Mutating a helical minibinder against the methyltransferase RlmH

Target, ribosomal RNA large subunit methyltransferase H from the PVC group: MKICILFPGKIKPKALAAAQDEYIKRLKPFGVEVLEYKDEKVSSRTPEQTKEAEGQRILKLLKGGDYLVACDERGGNIKTLEMAELLKAGRQGAFPMAGKRRMVIVIGGALGLAESVRNKADAVWSLSSLVMAGGVARVVLLEGIYRAFTVVEHHPYHNE

Starting binder: MKGLTEEEEYRLFYKLFTYYEGGEDPSKFVDPNDPDYQKFKRELEENSSFYHAMRLIAEAYLAEQ

A model of the two together, with the target as the first chain:
Amino acid sequence: MKICILFPGKIKPKALAAAQDEYIKRLKPFGVEVLEYKDEKVSSRTPEQTKEAEGQRILKLLKGGDYLVACDERGGNIKTLEMAELLKAGRQGAFPMAGKRRMVIVIGGALGLAESVRNKADAVWSLSSLVMAGGVARVVLLEGIYRAFTVVEHHPYHNE
Amino acid sequence: MKGLTEEEEYRLFYKLFTYYEGGEDPSKFVDPNDPDYQKFKRELEENSSFYHAMRLIAEAYLAEQ
């Protein structure tokens, strides 16, 4: 099963971009790709209008047979073993991934995700009890997915 | 964190992480009783994904200097 991660535009700080690129390289062999959707400039609309415009762009990228994960601070705090079980279920075509062709994991822009995206999601994950800006949140998500794959693959992850 | 740009937040997290790793007291630039700082410490201690993400970000920052 393919995994697609949707991020809001390009990551700007060079150190964060370098961290993201390292994880993208590590994750590519696991069938993970990272794509960007166009984020909305906050000053052009109300916060709700901004989130909904970004949300509509996300929804247009979805396909039939997608398992949608929304990353939102109001979601359940996802642990490595829980994430690993879901990734393993995806490989095996087991519940809750039965009949799903692709997993899509999305992080919202500066204002978070539209309710329309969250309501369509099959799962909602919180990555940390700490509210984080999108750049750091991207790196935390990528590390979490990488760690979960090392559990699925049963090989030691060299990182103290 | 609240009110910070992406650049401001990552630089703050980098600084806090380096103090945490060095066992140093950050009280010169952050209130140690600040709820956000306490959450940051707890996440480093209890969330391996958060810890390793911060470590890789810090390594990338130093490599770019």
């Amino acid at each position: 099963m393919k995994i697609c991660i949707l991020f809001p535009g390009k990551i700007k700080p060079k150190a964060l971009a370098a961290a993201q690129d390292e994880y993208i390289k590590r994750l590519k062999p696991f069938g993970v790709e990272v794509l960007e959707y166009k984020d909305e400039k906050v000053s052009s609309r109300t916060p709700e209008q901004t989130k909904e415009a970004e949300g509509q762009r996300i929804l247009k990228l979805l396909k039939g047979g997608d398992y949608l994960v929304a990353c939102d601070e109001r979601g359940g705090n996802i642990k490595t073993l829980e994430m690993a079980e879901l990734l393993k279920a995806g490989r095996q075509g087991a519940f809750p991934m039965a009949g799903k062709r692709r997993m899509v994991i999305v992080i919202g822009g500066a204002l978070g995700l539209a309710e329309s995206v969250r309501n369509k999601a099959d799962a909602v994950w919180s990555l940390s009890s700490l509210v984080m800006a999108g750049g750091v949140a991207r790196v935390v998500l990528l590390e979490g997915i990488y760690r979960a794959f090392t559990v699925v693959e049963h090989h030691p992850y060299h990182n103290e | 964190m609240k009110g910070l740009t992406e650049e401001e937040e990552y630089r703050l997290f980098y600084k806090l992480f380096t103090y945490y790793e060095g066992g140093e007291d950050p009280s010169k630039f952050v209130d140690p009783n600040d709820p956000d700082y306490q959450k940051f410490k707890r996440e480093l201690e209890e969330n391996s994904s958060f810890y390793h993400a911060m470590r890789l970000i810090a390594e990338a920052y130093l490599a770019e200097q």

The site had a hydrophobic center, formed by the target's loop residues Leu130 and Met132 and helical residues Val136, Val139 and Val140. Around it lay Ser128, Ser129, Glu143 and a helix bearing Ala15, Ala19, Glu22 and Tyr23. The binder addressed it with three helices. Every structure and outcome described here was computed, not measured.

The first mutant was Phe40Tyr/Phe50Leu. Binder Phe40 had rested on target Leu130, and Phe50 on Leu130, Met132 and Val140. The pair was predicted to strengthen binding and became the current lead. Tyr40 stayed on Leu130, while Leu50 only grazed its partners. The binder shifted, its Glu6 leaving the target and its Phe17 settling onto Leu130, Met132 and Val136. That repacking may explain the gain, though neither mutation was tested alone.

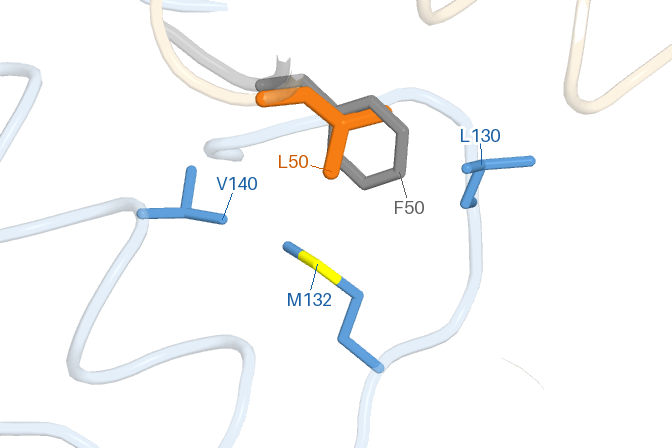
Phe50Leu beside target Leu130, Met132 and Val140, with the old side chain gray, the new one orange and target residues blue. Dashes in these pictures mark polar contacts in a single prediction; only those that persist from model to model count as bonds in the text.

Leu56Gly/Tyr61Glu replaced a leucine lying against target Ala19, Glu22 and Tyr23, and a tyrosine that brushed Ala15. Computed binding fell sharply, and the model could not place the binder reliably. Glycine removes packing and destabilizes helices, making it the likelier culprit.

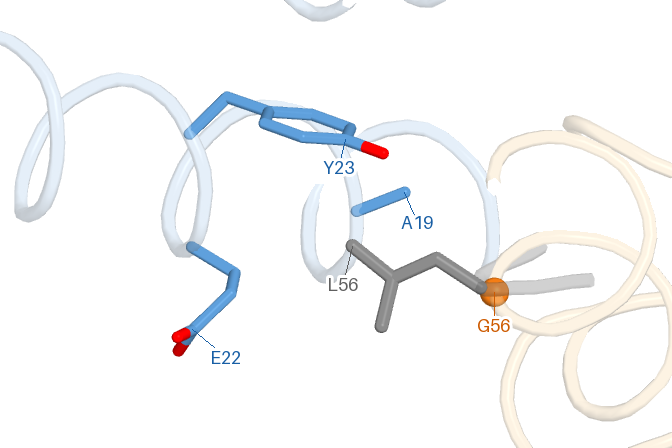
Leu56Gly, laid onto the earlier design's pose, with target Ala19, Glu22 and Tyr23.

In Glu21Ile, the original glutamate touched target Met132 and hydrogen-bonded to the Ala133 backbone. Predicted binding was essentially unchanged. Isoleucine contacted Met132 and Val136, perhaps trading the hydrogen bond for nonpolar packing of similar worth.

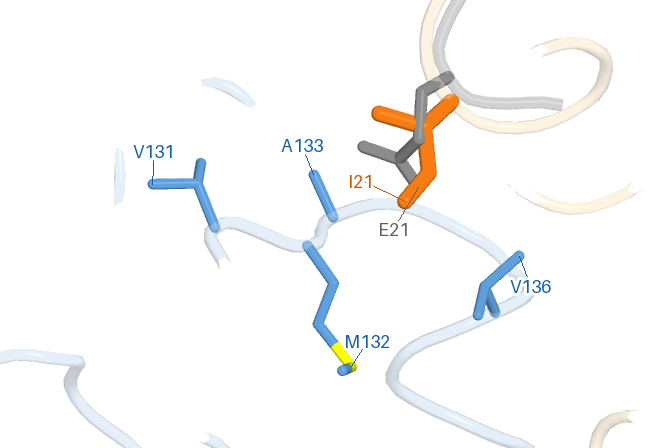
Glu21Ile with target Val131, Met132, Ala133 and Val136.

Glu43Asp/Ser49Ala changed a glutamate that hydrogen-bonded to target Ser128 and Ser129 and lay on Leu130, along with a serine skimming Val140, Glu143, Gly144 and Arg147. This mutant was less likely to bind, by the model. Asp43 kept only the Leu130 contact, and binder Asn47 lost its hydrogen bond to the Leu127 backbone. Aspartate was probably too short to reach the serines, although Ala49 may have contributed.

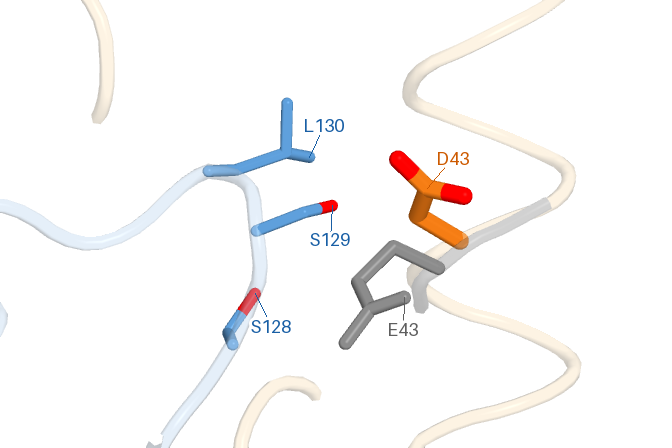
Glu43Asp with target Ser128, Ser129 and Leu130.

Glu21Lys returned to the glutamate beside target Met132 and Ala133. Computed binding went up, and the mutant became the current lead. Lysine lay against both residues. Its long aliphatic stem may suit this loop, or the reversed charge may help; the contacts alone did not settle it.

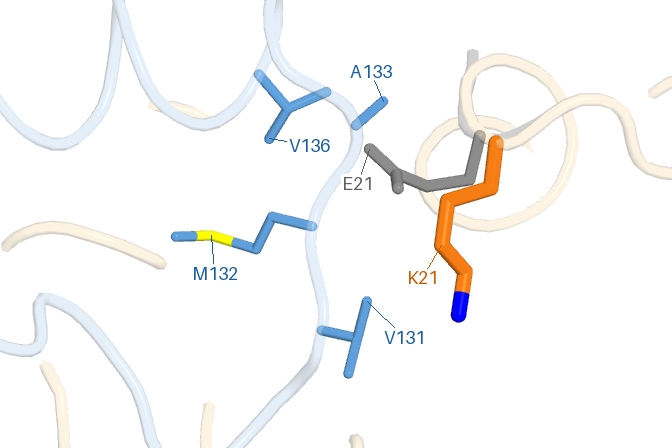
Glu21Lys with target Val131, Met132, Ala133 and Val136.

Phe17Val shortened the binder side chain covering target Leu130, Met132 and Val136. It was predicted to weaken binding greatly. Valine made no lasting contact, presumably lacking the reach to cover this hydrophobic patch.

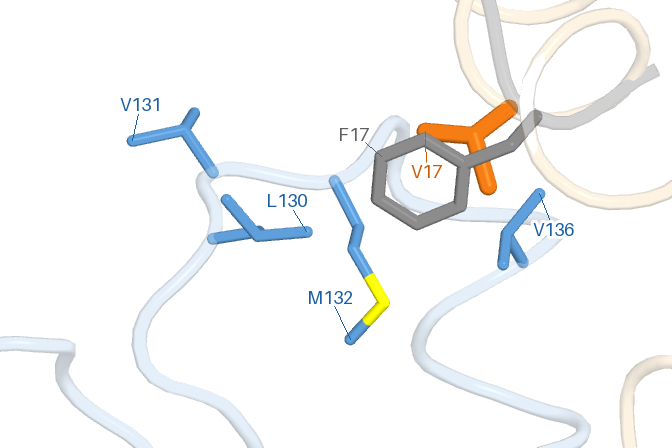
Phe17Val with target Leu130, Val131, Met132 and Val136.

Glu64Lys reversed the charge of a residue touching target Lys14 and Ala15 and hydrogen-bonded to the Ala15 backbone. By the score, it was about equal to the current lead. Lysine did not hold on to the target, suggesting that these peripheral contacts were dispensable.

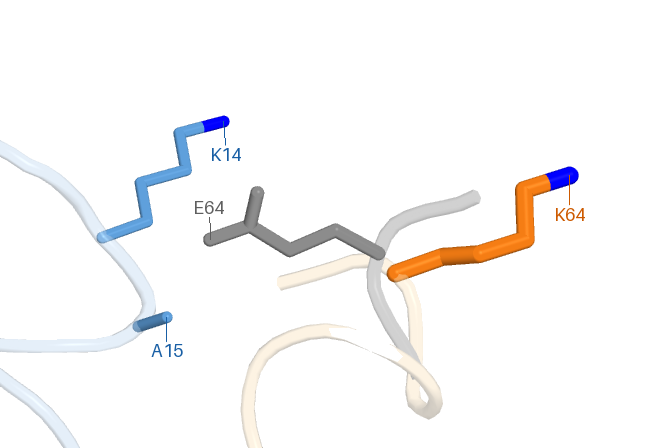
Glu64Lys with target Lys14 and Ala15.

Glu43Leu put a nonpolar side chain in place of the glutamate bonded to target Ser128 and Ser129. Computed binding dropped steeply. Leucine had no stable partner, the binder moved, and its Phe17, Lys39 and Tyr40 all came off Leu130. The hydrogen bonds appeared to help position the surrounding packing.

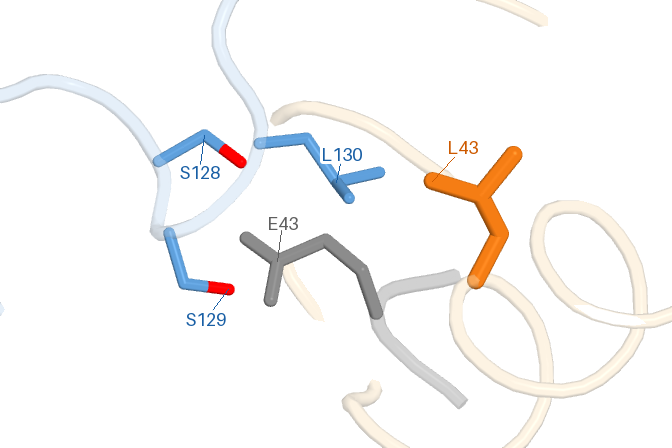
Glu43Leu with target Ser128, Ser129 and Leu130.

Lys21Thr/Glu43Lys altered both the lysine on target Met132 and Ala133 and the glutamate at the two serines. The model judged it much less likely to bind. Thr21 merely brushed Ala133 and Val136, Lys43 touched only Leu130, and binder Phe17 lost Met132. Lysine cannot accept hydrogen bonds as a carboxylate does, which probably mattered, but threonine may share the blame.

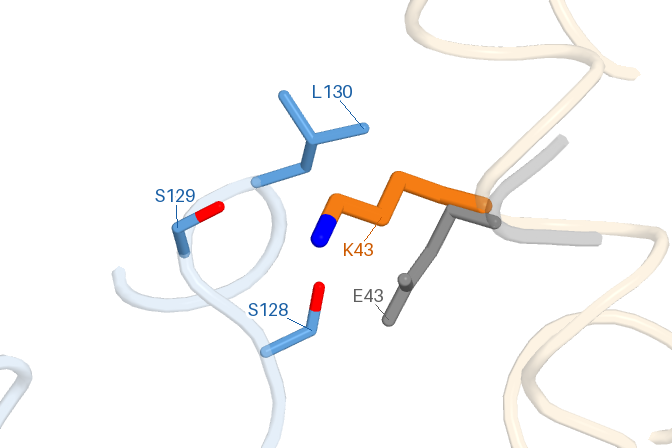
Glu43Lys with target Ser128, Ser129 and Leu130.

Phe17Tyr added a hydroxyl to the ring on target Leu130, Met132 and Val136. Computed binding held about level, and the current lead stayed. Tyrosine kept Leu130 and Met132, exchanged Val136 for Val131, and hydrogen-bonded to the Val131 backbone. A ring of similar size seemed sufficient, with no net reward for the extra bond.

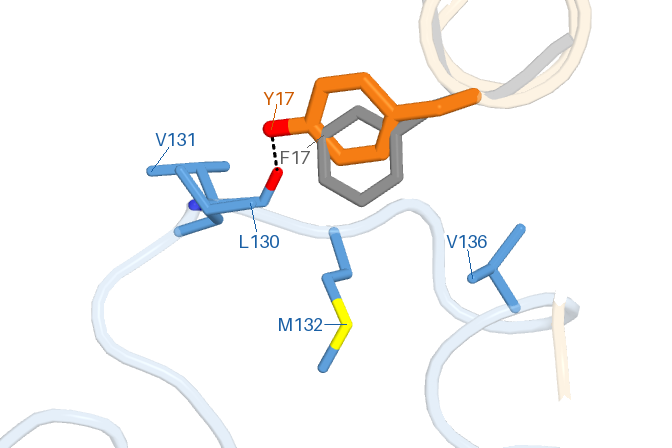
Phe17Tyr with target Leu130, Val131, Met132 and Val136.

Glu9Gln/Arg11Gln neutralized two residues in the binder's first helix, neither in regular contact with the target in the current lead. The predicted effect on binding was negligible. Both glutamines also stayed clear of the target, which probably explained the indifference.

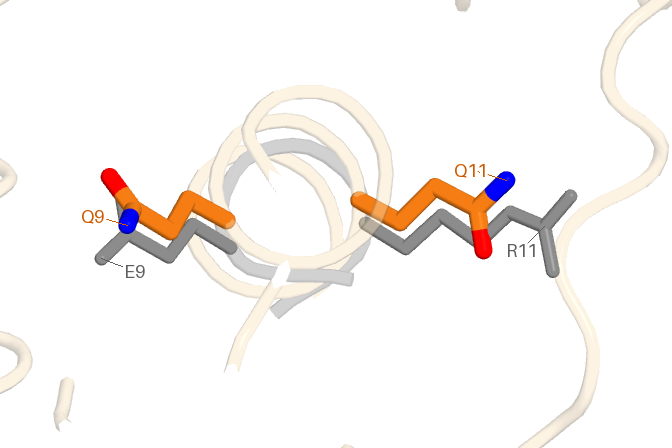
Glu9Gln/Arg11Gln, with no target residue close enough to draw.

Arg11Gln/Ala60Lys combined the same mutation of the non-contacting arginine with replacement of an alanine on target Ala15. It was predicted to boost binding, and both mutations entered the current lead. Lys60 stretched across Ala15, Ala18 and Ala19 and formed a salt bridge with Glu22. Gln11 still touched nothing on the target, so lysine was the likelier source of the gain, though it was never tested alone.

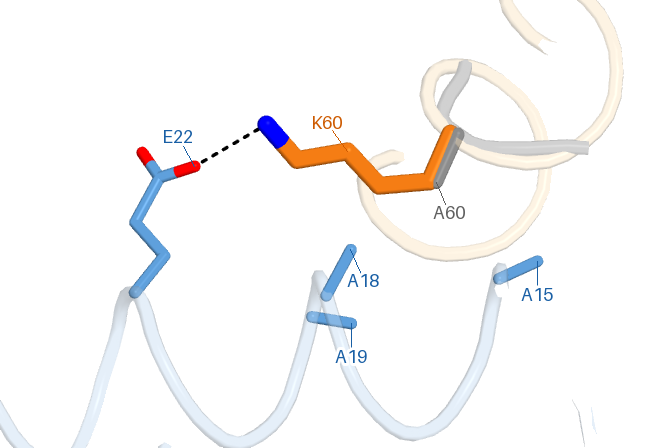
Ala60Lys with target Ala15, Ala18, Ala19 and Glu22.

Next came Lys21Tyr/Ser49Asn. In the current lead, binder Lys21 lay on target Met132 and Ala133 and now also hydrogen-bonded to the Val131 backbone, while Ser49 bonded to Glu143. The mutant was comparable by the score and was not adopted. Tyr21 rested on Val131, Met132 and Ala133, and Asn49 on Glu143 and Gly144. Added packing may have offset the two lost hydrogen bonds.

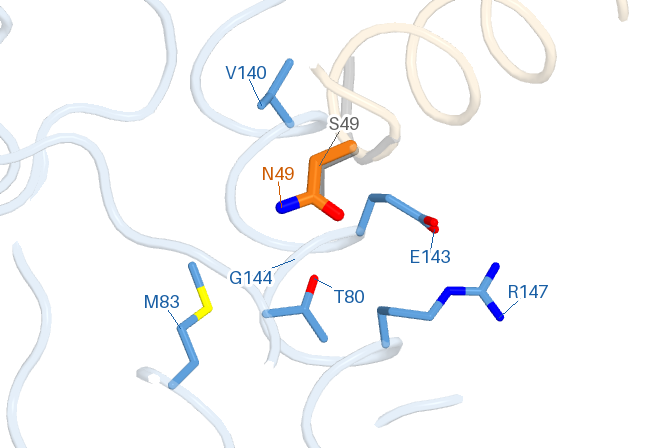
Ser49Asn with target Thr80, Met83, Val140, Glu143, Gly144 and Arg147.

Tyr61Phe/Glu64Asp trimmed a tyrosine grazing target Ala15 and the glutamate on Lys14 and Ala15. Computed binding went down. Phe61 still grazed Ala15, and Asp64 kept only Lys14. Since Glu64Lys had shed more contacts without penalty, the interface did not readily explain this result.

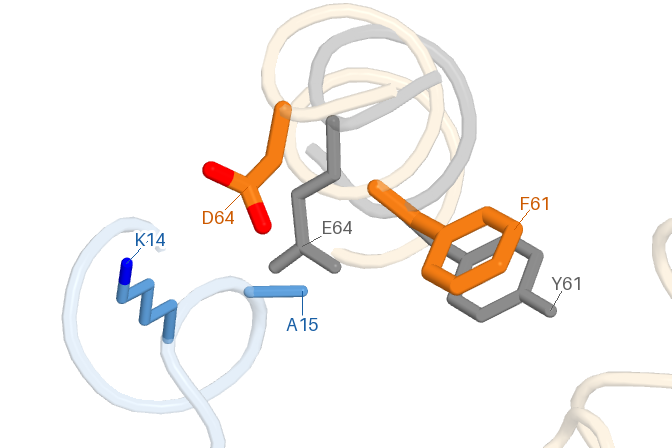
Tyr61Phe/Glu64Asp with target Lys14 and Ala15.

Leu56Lys/Glu64Trp changed the leucine on target Ala19, Glu22 and Tyr23, and again the glutamate on Lys14 and Ala15. It was far inferior by the score, and no dependable binding arrangement emerged. Both mutants lacking Leu56 had fared this way, suggesting a need for nonpolar packing there, although each carried a second mutation.

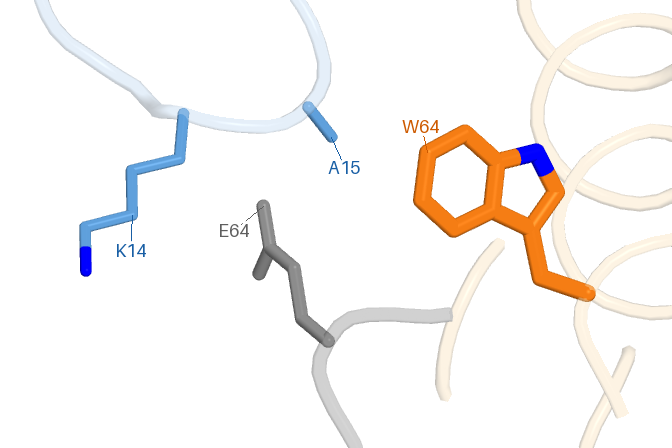
Glu64Trp, laid onto the earlier design's pose, with target Lys14 and Ala15.

Ser48Ala/Ala53Pro replaced a serine against target Arg147 and an alanine against Val139 and Val140. The pair was predicted to diminish binding severely. Ala48 scarcely reached Arg147, while Pro53 kept both valines and added Glu143. Farther away, binder Lys21 lost Val131 and Ala133, and Lys39 lost Leu130. Proline may have distorted the third helix, though its effect was not isolated.

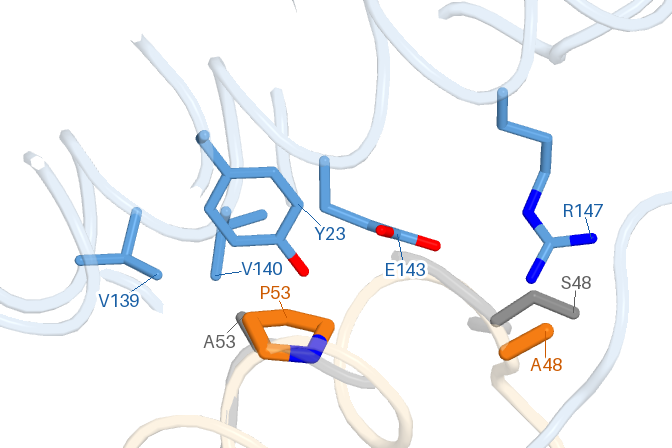
Ser48Ala/Ala53Pro with target Tyr23, Val139, Val140, Glu143 and Arg147.

Phe17Arg substituted a long, charged side chain for the ring on target Leu130, Met132 and Val136. The model made binding less likely. Arginine only skimmed Val131, and binder Lys21 lost its hold on Val131 and Met132. Length apparently could not replace a nonpolar ring on this patch.

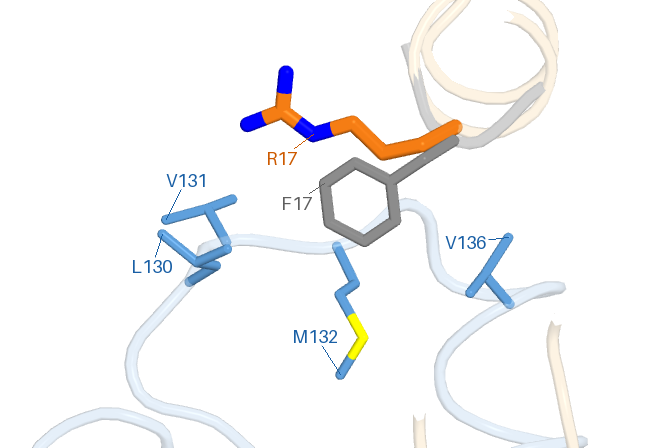
Phe17Arg with target Leu130, Val131, Met132 and Val136.

Phe17Trp/Tyr40Trp enlarged that same ring and the tyrosine on target Leu130. This was predicted to weaken binding. Both tryptophans preserved the old packing, and Trp17 hydrogen-bonded to the Val131 backbone. However, binder Lys21 lost its own bond to Val131, Glu43 its bond to Ser128, and Lys39 its contact with Leu130. Together the larger rings may have crowded the loop.

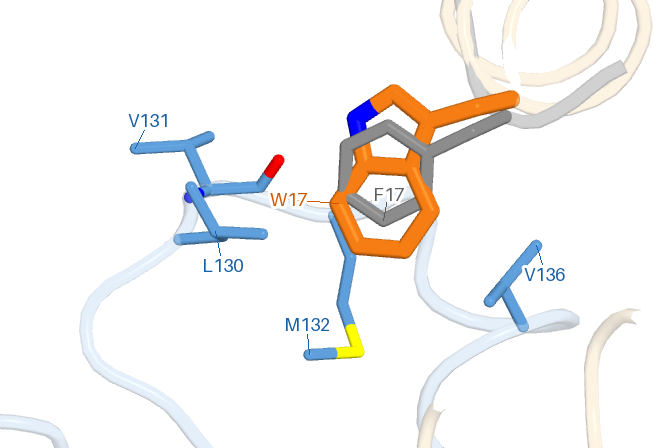
Phe17Trp with target Leu130, Val131, Met132 and Val136.

Glu43Pro placed proline where glutamate bonded to target Ser128 and Ser129 and touched Leu130. The mutant was inferior by the score. Proline retained only Leu130, and binder Lys39 lost that same partner. As with every other replacement here, the serine hydrogen bonds disappeared, the likely common cause.

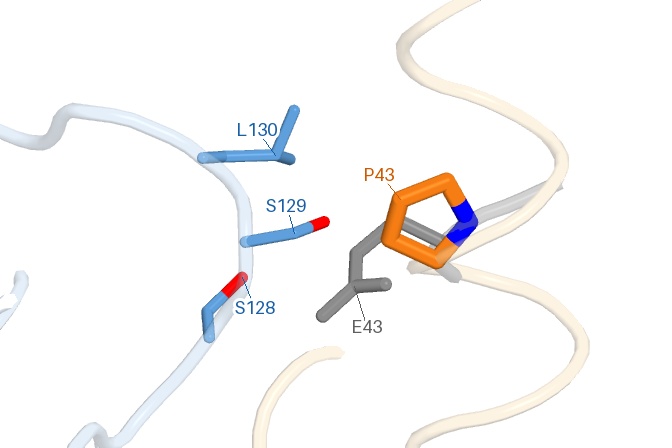
Glu43Pro with target Ser128, Ser129 and Leu130.

The best design overall carried Arg11Gln/Glu21Lys/Phe40Tyr/Phe50Leu/Ala60Lys. It had a confidently modelled interface and was far more likely to bind than the starting design, by the model.

Final binder: MKGLTEEEEYQLFYKLFTYYKGGEDPSKFVDPNDPDYQKYKRELEENSSLYHAMRLIAEKYLAEQ

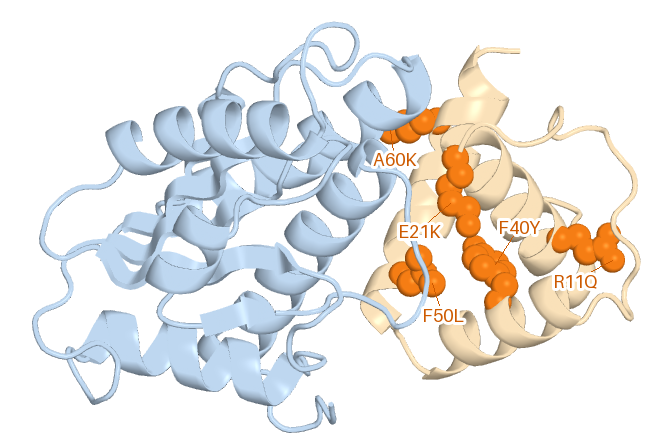
The final complex, with the target pale blue, the binder pale orange and side chains that differ from the start as orange spheres.

For this target, the predictions favor a binder that covers Leu130, Met132 and Val136 while hydrogen-bonding to the adjacent Ser128 and Ser129. That means phenylalanine or tyrosine at binder position 17 and glutamate at 43, with Tyr40 also resting on Leu130. Lysine at 21 suits the loop around Met132, and tyrosine may serve as well. On the binder's third helix, the paired mutations point to alanine at 53 against the target's valines, leucine at 56 against Ala19 and Tyr23, and lysine at 60 reaching Glu22. Binder positions 9 and 11 appear tolerant.

The predictions argue against valine or arginine at 17, tryptophans at both 17 and 40, and any of the tested replacements for Glu43. Less certainly, they also disfavor proline at 53 and glycine or lysine at 56.